User: The target is a gamma-butyrobetaine hydroxylase-like N-terminal domain-containing protein from Pirellula sp. SH-Sr6A.
Target sequence: MMHRPKSLKLSPRRSLEIEWDDGAVLDYPFRHLRDACPCATCKEKKRASDGKPANPLAILAPSETVPLSVAEVRPVGNYAYNIGFSDGHSSGLFTIEYLRQIGKPMPPP
Starting minibinder, 87 residues: GRFRAELDGKYFDVEAESKKMSDKRLIRIARKAIRRFKEEIRKYLKKGKLSVRIVVDDDNEVIMQIIVKTGDEIEYFNFNVPLSELD

In silico complex, binder last:
Amino acid sequence: MMHRPKSLKLSPRRSLEIEWDDGAVLDYPFRHLRDACPCATCKEKKRASDGKPANPLAILAPSETVPLSVAEVRPVGNYAYNIGFSDGHSSGLFTIEYLRQIGKPMPPP
Amino acid sequence: GRFRAELDGKYFDVEAESKKMSDKRLIRIARKAIRRFKEEIRKYLKKGKLSVRIVVDDDNEVIMQIIVKTGDEIEYFNFNVPLSELD
Repeated sequence: MMHRPKSLKLSPRRSLEIEWDDGAVLDYPFRHLRDACPCATCKEKKRASDGKPANPLAILAPSETVPLSVAEVRPVGNYAYNIGFSDGHSSGLFTIEYLRQIGKPMPPP
Repeated sequence: GRFRAELDGKYFDVEAESKKMSDKRLIRIARKAIRRFKEEIRKYLKKGKLSVRIVVDDDNEVIMQIIVKTGDEIEYFNFNVPLSELD
């Protein structure tokens, strides 16, 4: 059974909120969405870094010091959204099924 | 193509996109999509500042995305119809 979005909202909490047709409301912090981008380049970066411990001494790149935002939520057919990010990355095709899988519970009030 | 539409004395921007269709035909289809979903547009026109994106995809679907800005929030509502119903 595949659920479909009723609405998508870009909130001031720097998250995407999706209300689904089964009544669920799921939260997608912009950083989570960016880290979960399914494009080939992002999959290759994850595969290359998989299993490595985080470097606690890492120096943030300039693009990592600016808050991430979503610039665009463009429909692709009836099955996906192309989501454009403020760091210039816009090649991710987030299928509706994938968005349902990676959604987080809404934070408490 | 881009144009401005009017409903109930209010104007809103429309952006229509297609890879295969002439701009003239695309705008005609976009205007028909707006008429097809005018009650949905009217509902959301009251909610905030509205614009509309229309995409004609390769599978002959017409997707109308209503985009509503209210303060610091932006909401998206999608409506689909086969191209054959509009052309």
How does this design sit?

Model: Its fifth strand pairs with a target strand, Ile74 and Tyr76 making backbone hydrogen bonds to target Leu10 and Leu8. Neighbouring strands cover target Arg74, Pro75 and Gly77. All structures and binding effects here are computed predictions, not measurements.

User: Imagine swapping binder asparagine 78 to valine. The asparagine touches and hydrogen-bonds to target Tyr81. How does affinity compare?

Model: Predicted affinity is lower, so the start remains the running best. Valine only grazes target Lys6, Leu8 and Tyr81, and in this pose apparently gains nothing to offset the lost bond.

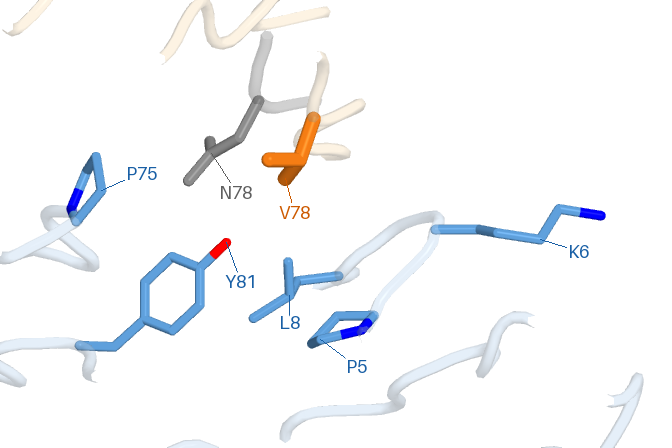
Binder asparagine 78 (gray) to valine (orange), near target Lys6, Leu8 and Tyr81 (blue). Throughout, dashed lines are the polar contacts of just the one model drawn; the description keeps to bonds found in a majority of the models.

User: Binder Tyr76 rests against target Leu8, Leu10 and Val73. Does tyrosine 76 to leucine hurt or help?

Model: It hurts predicted binding. The backbone pairing survives, but leucine no longer reaches target Leu10, suggesting this hydrophobic patch needs the larger ring.

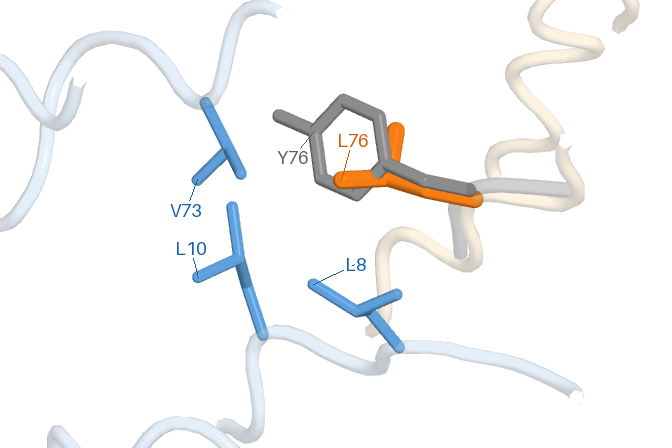
Binder tyrosine 76 to leucine, near target Leu8, Leu10 and Val73.

User: Binder Asn80 only brushes target Gly77 and Asn78. Does asparagine 80 to tyrosine leave binding intact?

Model: Yes, and predicted binding improves, making this candidate the running best. Tyrosine lies against target Arg4 and hydrogen-bonds to the backbone of target Pro5, probably anchoring this end of the strand. Binder Glu15 also gains a salt bridge to target Arg74.

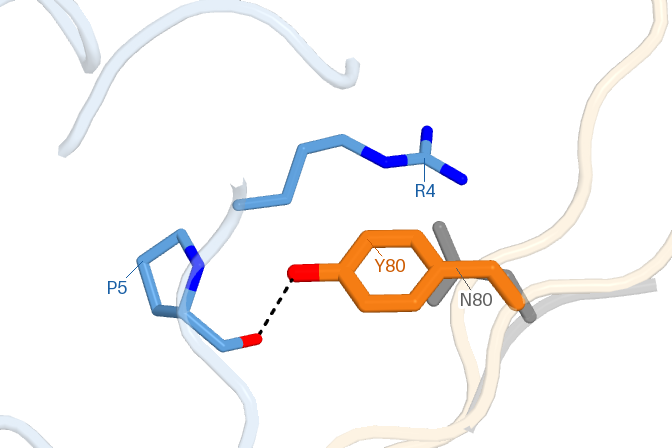
Binder asparagine 80 to tyrosine, overlaid in the new pose, near target Arg4 and Pro5.

User: Binder Val55 touches target Pro75 and Gly77. How does valine 55 to isoleucine compare with the running best?

Model: Modelled affinity is much lower. Isoleucine keeps target Pro75 but loses Gly77, while binder Glu15 and Arg53 lose contacts with target Arg74. The extra bulk may shift how the sheet sits.

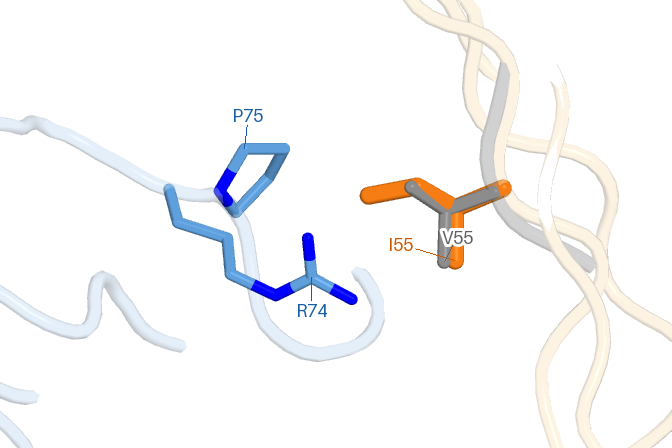
Binder valine 55 to isoleucine, overlaid in the new pose, near target Arg74 and Pro75.

User: Take aspartate 13 to proline, aspartate 72 to glutamine and glutamate 75 to threonine. Binder Asp13 has no steady contact, Asp72 touches target Pro12, and Glu75 touches target Lys9. Does the combination hurt or help?

Model: It helps predicted binding, and all three swaps join the running best. The proline makes no steady contact and the other two only skim the target, while binder Glu73 gains packing against target Lys9. These contacts don't clearly explain the gain, and no swap can be credited alone.

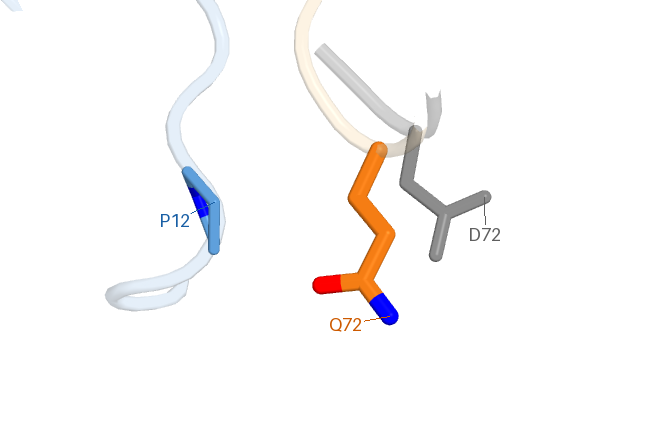
Binder aspartate 72 to glutamine, near target Pro12.

User: Does binding survive glutamate 61 to tyrosine, glutamine 72 to leucine and glutamate 73 to asparagine? Binder Glu61 bonds to target Arg4 and Asn78, Gln72 skims target Leu10 and Pro12, and Glu73 touches target Lys9 and Pro12.

Model: No, predicted binding is badly impaired. Leucine picks up target Pro12 as asparagine loses it, and tyrosine merely grazes target Asn78. Losing Glu61's salt bridge and hydrogen bond is a plausible cause, though not isolated.

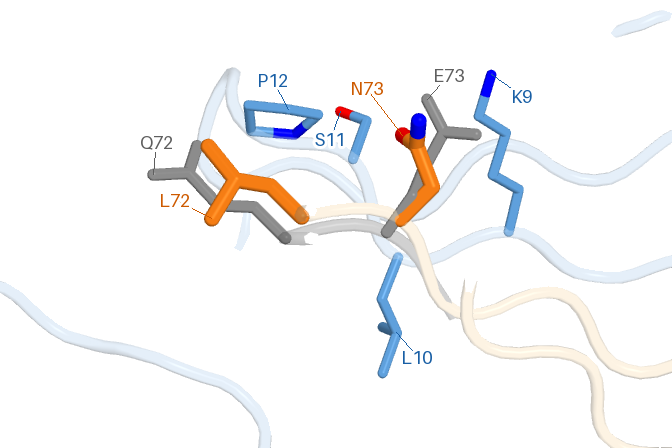
Binder glutamate 73 to asparagine and glutamine 72 to leucine, near target Lys9 and Pro12.

User: Binder Ile63 now rests on target Asn78. What happens to affinity with isoleucine 63 to arginine?

Model: It is predicted to fall sharply. Arginine touches target Pro75 and hydrogen-bonds to the backbone of target Gly77, but confining a long, charged side chain there may cost more than those contacts return.

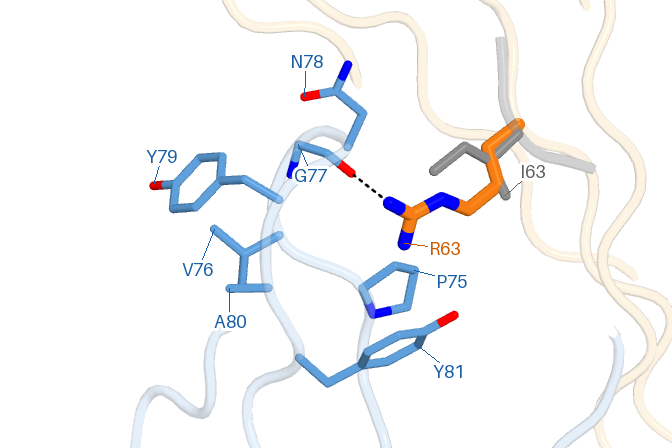
Binder isoleucine 63 to arginine, near target Pro75, Gly77 and Asn78.

User: Binder Gln65 lies against target Pro75. Say whether glutamine 65 to lysine hurts or helps.

Model: It hurts greatly in the prediction. Lysine keeps that contact and bonds to the backbone of target Gly77, but binder Glu15 and Glu17 lose their salt bridges to target Arg74. Positive charge over Pro75 again seems poorly accommodated.

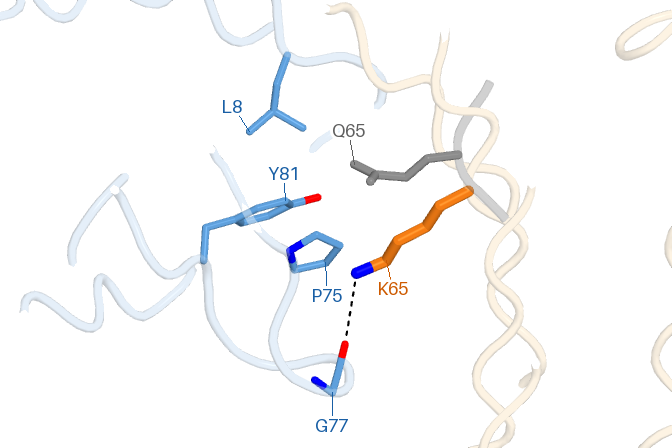
Binder glutamine 65 to lysine, near target Pro75 and Gly77.

User: Binder Tyr80 holds target Arg4 and Pro5. Does tyrosine 80 to tryptophan leave binding intact?

Model: No, computed binding is far weaker. Tryptophan only brushes those residues and target Asn78 and Tyr81. Tyrosine's shape and hydroxyl probably matter more than aromatic size.

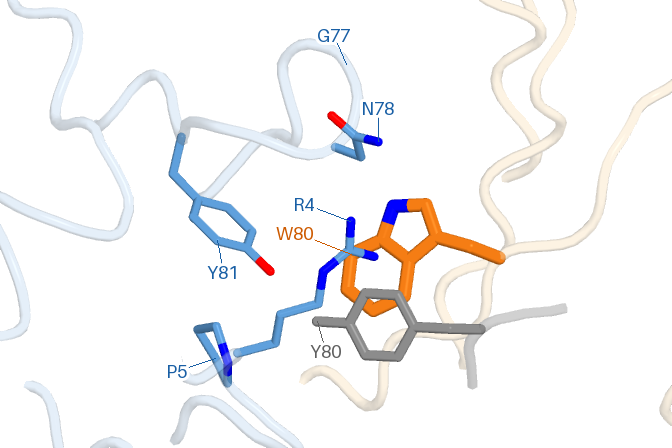
Binder tyrosine 80 to tryptophan, near target Arg4, Pro5 and Asn78.

User: Imagine aspartate 57 to tyrosine, glutamate 61 to methionine and tyrosine 80 to alanine. Binder Asp57 touches target Gly77 and bonds to target Asn78's backbone, Glu61 engages target Arg4 and Asn78, and Tyr80 holds target Arg4 and Pro5. How does affinity compare?

Model: Expected affinity is much lower. The new tyrosine hydrogen-bonds to target Tyr79 and methionine touches target Asn78, but alanine has no steady partner. Giving up both holds on target Arg4 likely contributes.

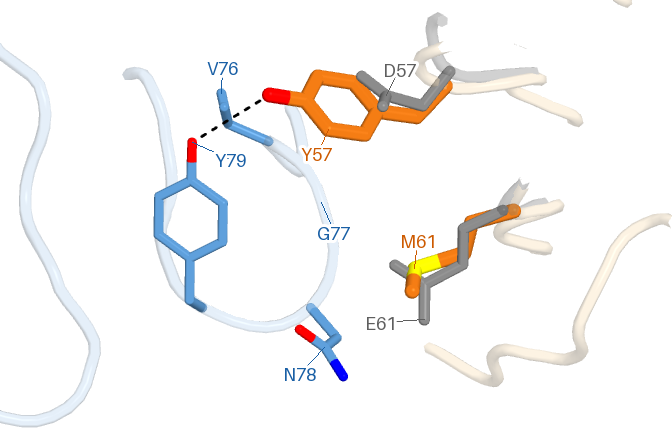
Binder aspartate 57 to tyrosine and glutamate 61 to methionine, overlaid in the new pose, near target Gly77, Asn78 and Tyr79.

User: Binder Ile74 pairs with and leans on target Leu10. Does isoleucine 74 to threonine hurt or help?

Model: Neither, by prediction, so the running best keeps isoleucine. Threonine preserves both interactions, probably because it is similarly branched and the hydrogen bond uses only the backbone.

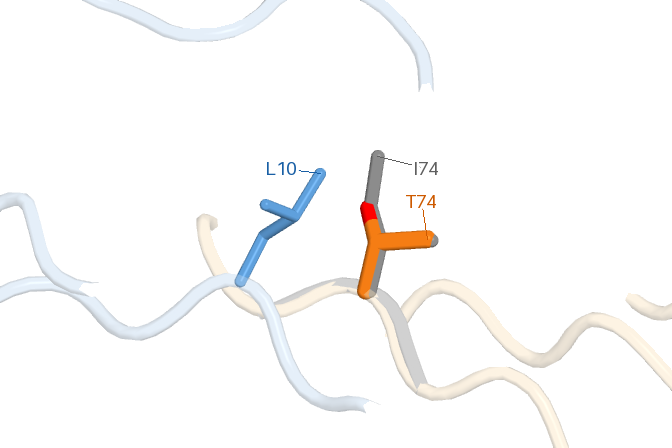
Binder isoleucine 74 to threonine, near target Leu10.

User: Does binding withstand glutamate 15 to arginine, isoleucine 63 to valine and asparagine 78 to valine? Binder Glu15 pairs with target Arg74, Ile63 touches target Asn78, and binder Asn78 now bonds to target Pro5, Lys6 and Tyr81.

Model: Yes, predicted binding is essentially untouched, and the running best stands. The salt bridge goes, but binder Val63 touches target Pro75 and Asn78. Binder Val78 keeps the backbone bond to target Lys6 and nestles against it, perhaps offsetting the lost side-chain bonds.

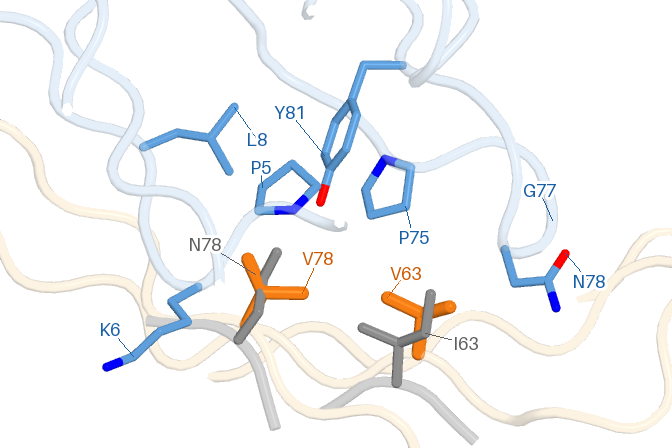
Binder asparagine 78 to valine and isoleucine 63 to valine, near target Lys6, Pro75 and Asn78.

User: Consider glutamine 65 to alanine, threonine 75 to glutamate and phenylalanine 77 to histidine. Binder Gln65 touches target Pro75, Thr75 skims target Leu8 and Lys9, and Phe77 covers target Ser7. Where does affinity land?

Model: Lower, in the model. Alanine loses contact, glutamate still only skims, and histidine just grazes target Lys6 and Ser7. Reduced packing is a likely cause, though the swaps aren't separated.

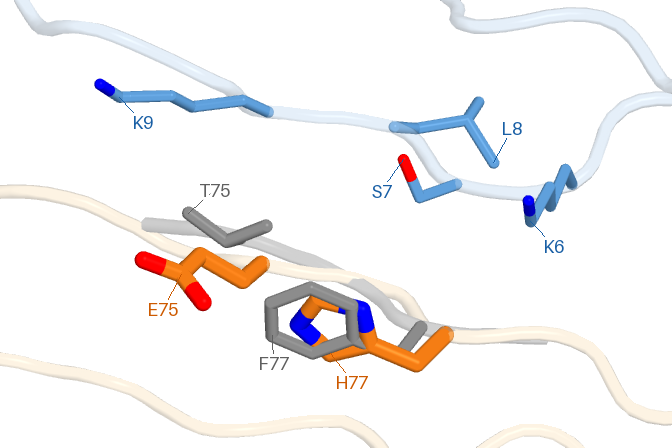
Binder phenylalanine 77 to histidine and threonine 75 to glutamate, near target Ser7 and Lys9.

User: Do arginine 53 to glutamine, isoleucine 63 to valine and asparagine 78 to valine hurt or help? Binder Arg53 contacts target Val73, Arg74 and Pro75, Ile63 touches target Asn78, and binder Asn78 bonds to target Pro5, Lys6 and Tyr81.

Model: Neither, as modelled, so they aren't carried forward. Glutamine retains only target Pro75, the valines touch target Asn78 and Lys6, and binder Gln65 gains a hydrogen bond to target Tyr81. Removing a positive charge beside target Arg74 may help balance the losses.

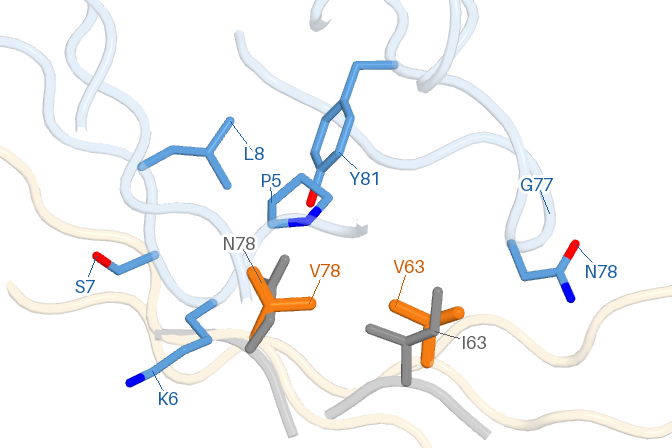
Binder asparagine 78 to valine and isoleucine 63 to valine, near target Lys6, Asn78 and Tyr81.

User: Is binding intact after glutamate 15 to arginine, glutamate 17 to arginine and asparagine 78 to valine? Both binder glutamates pair with target Arg74, and the asparagine bonds to target Pro5, Lys6 and Tyr81.

Model: Yes, predicted binding is about the same, and the running best stays. Valine again holds target Lys6. Both salt bridges vanish and binder Arg17 sits near target Arg74's like charge, suggesting those bridges contribute little.

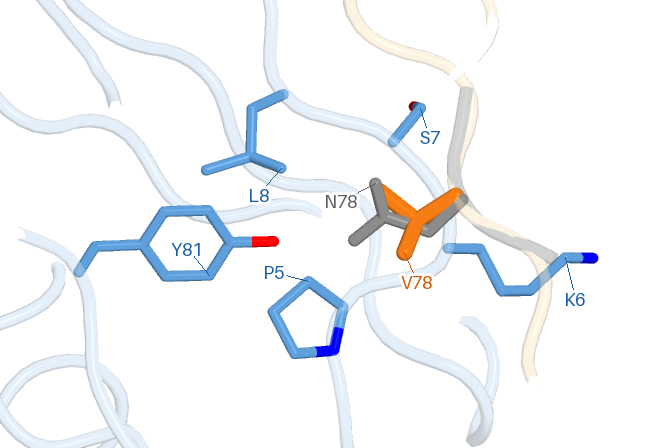
Binder asparagine 78 to valine, near target Pro5, Lys6 and Tyr81.

User: Imagine aspartate 57 to asparagine, glutamate 73 to glutamine and asparagine 78 to tyrosine. Binder Asp57 holds target Gly77 and Asn78, Glu73 touches target Lys9 and Pro12, and binder Asn78 bonds to target Pro5, Lys6 and Tyr81. How does this candidate compare?

Model: Its computed affinity is far lower. Tyrosine reaches target Leu8, Pro75 and Tyr81, but the other two positions let go of target Asn78 and Pro12. Crowding by the ring or a looser grip on the target's Asn78 loop could be responsible.

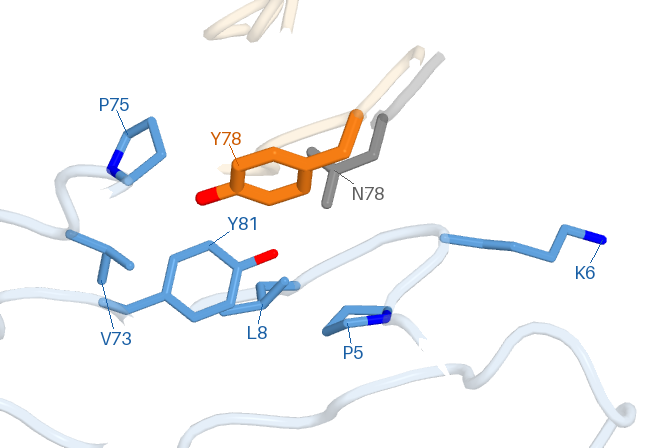
Binder asparagine 78 to tyrosine, near target Leu8, Pro75 and Tyr81.

User: Do lysine 19 to methionine, asparagine 78 to serine and tyrosine 80 to tryptophan hurt or help? Binder Lys19 grazes target Tyr79, while binder Asn78 and Tyr80 together hold target Arg4, Pro5, Lys6 and Tyr81.

Model: They hurt predicted binding severely. Methionine has no steady contact, serine bonds only to target Tyr81, and tryptophan settles on target Asn78. The tryptophan swap is damaging alone, so it may explain much of this.

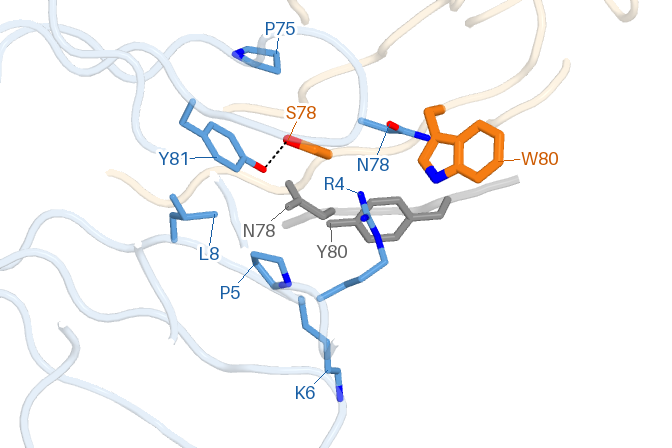
Binder asparagine 78 to serine and tyrosine 80 to tryptophan, near target Arg4, Asn78 and Tyr81.

User: With binder Asn78 bonded to target Pro5, Lys6 and Tyr81, does asparagine 78 to valine alone leave the running best's binding intact?

Model: Yes, predicted binding is roughly unchanged, and asparagine stays. Valine rests against target Lys6 and keeps its backbone bond there. That pairing is absent in the starting design, which may be why the same swap is costly in that setting.

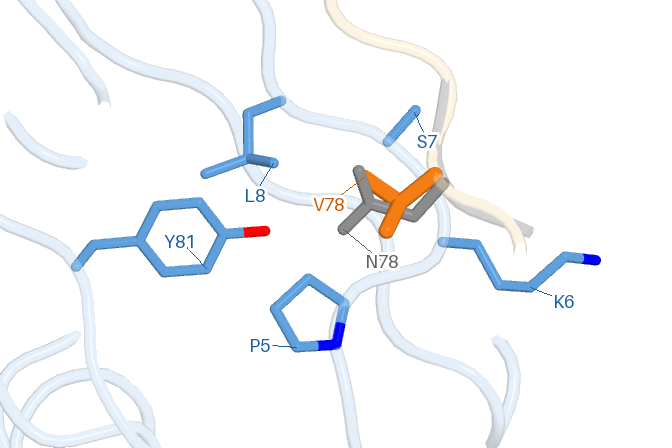
Binder asparagine 78 to valine, near target Lys6, Leu8 and Tyr81.

User: Which design is best overall?

Model: The one combining asparagine 80 to tyrosine, aspartate 13 to proline, aspartate 72 to glutamine and glutamate 75 to threonine. It is predicted to bind far better than the start, with a confidently modelled interface.
Final sequence: GRFRAELDGKYFPVEAESKKMSDKRLIRIARKAIRRFKEEIRKYLKKGKLSVRIVVDDDNEVIMQIIVKTGQEITYFNFYVPLSELD

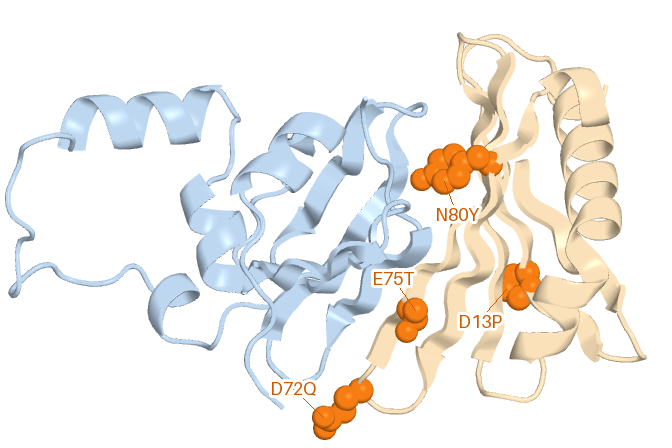
The final complex, with the target pale blue, the binder pale orange and the changed side chains as orange spheres.

User: What does this target want from a binder?

Model: The predictions favor a strand paired with target Lys6, Leu8 and Leu10 and carrying two tyrosines: Tyr76 over the hydrophobic patch, and Tyr80 against target Arg4 and Pro5. Binder position 74 accepts isoleucine or threonine, and position 78 accepts asparagine or, once its backbone is paired, valine.

Over target Pro75 to Asn78, they favor uncharged binder residues of modest size: valine at 55, isoleucine or valine at 63, and glutamine at 65. Binder Asp57, Glu61 and Phe77 look worth keeping, though that evidence comes from combined swaps, while the salt bridges to target Arg74 appear dispensable. The predictions argue against extra bulk at binder position 55, positive charge at 63 or 65, leucine at 76 and tryptophan at 80.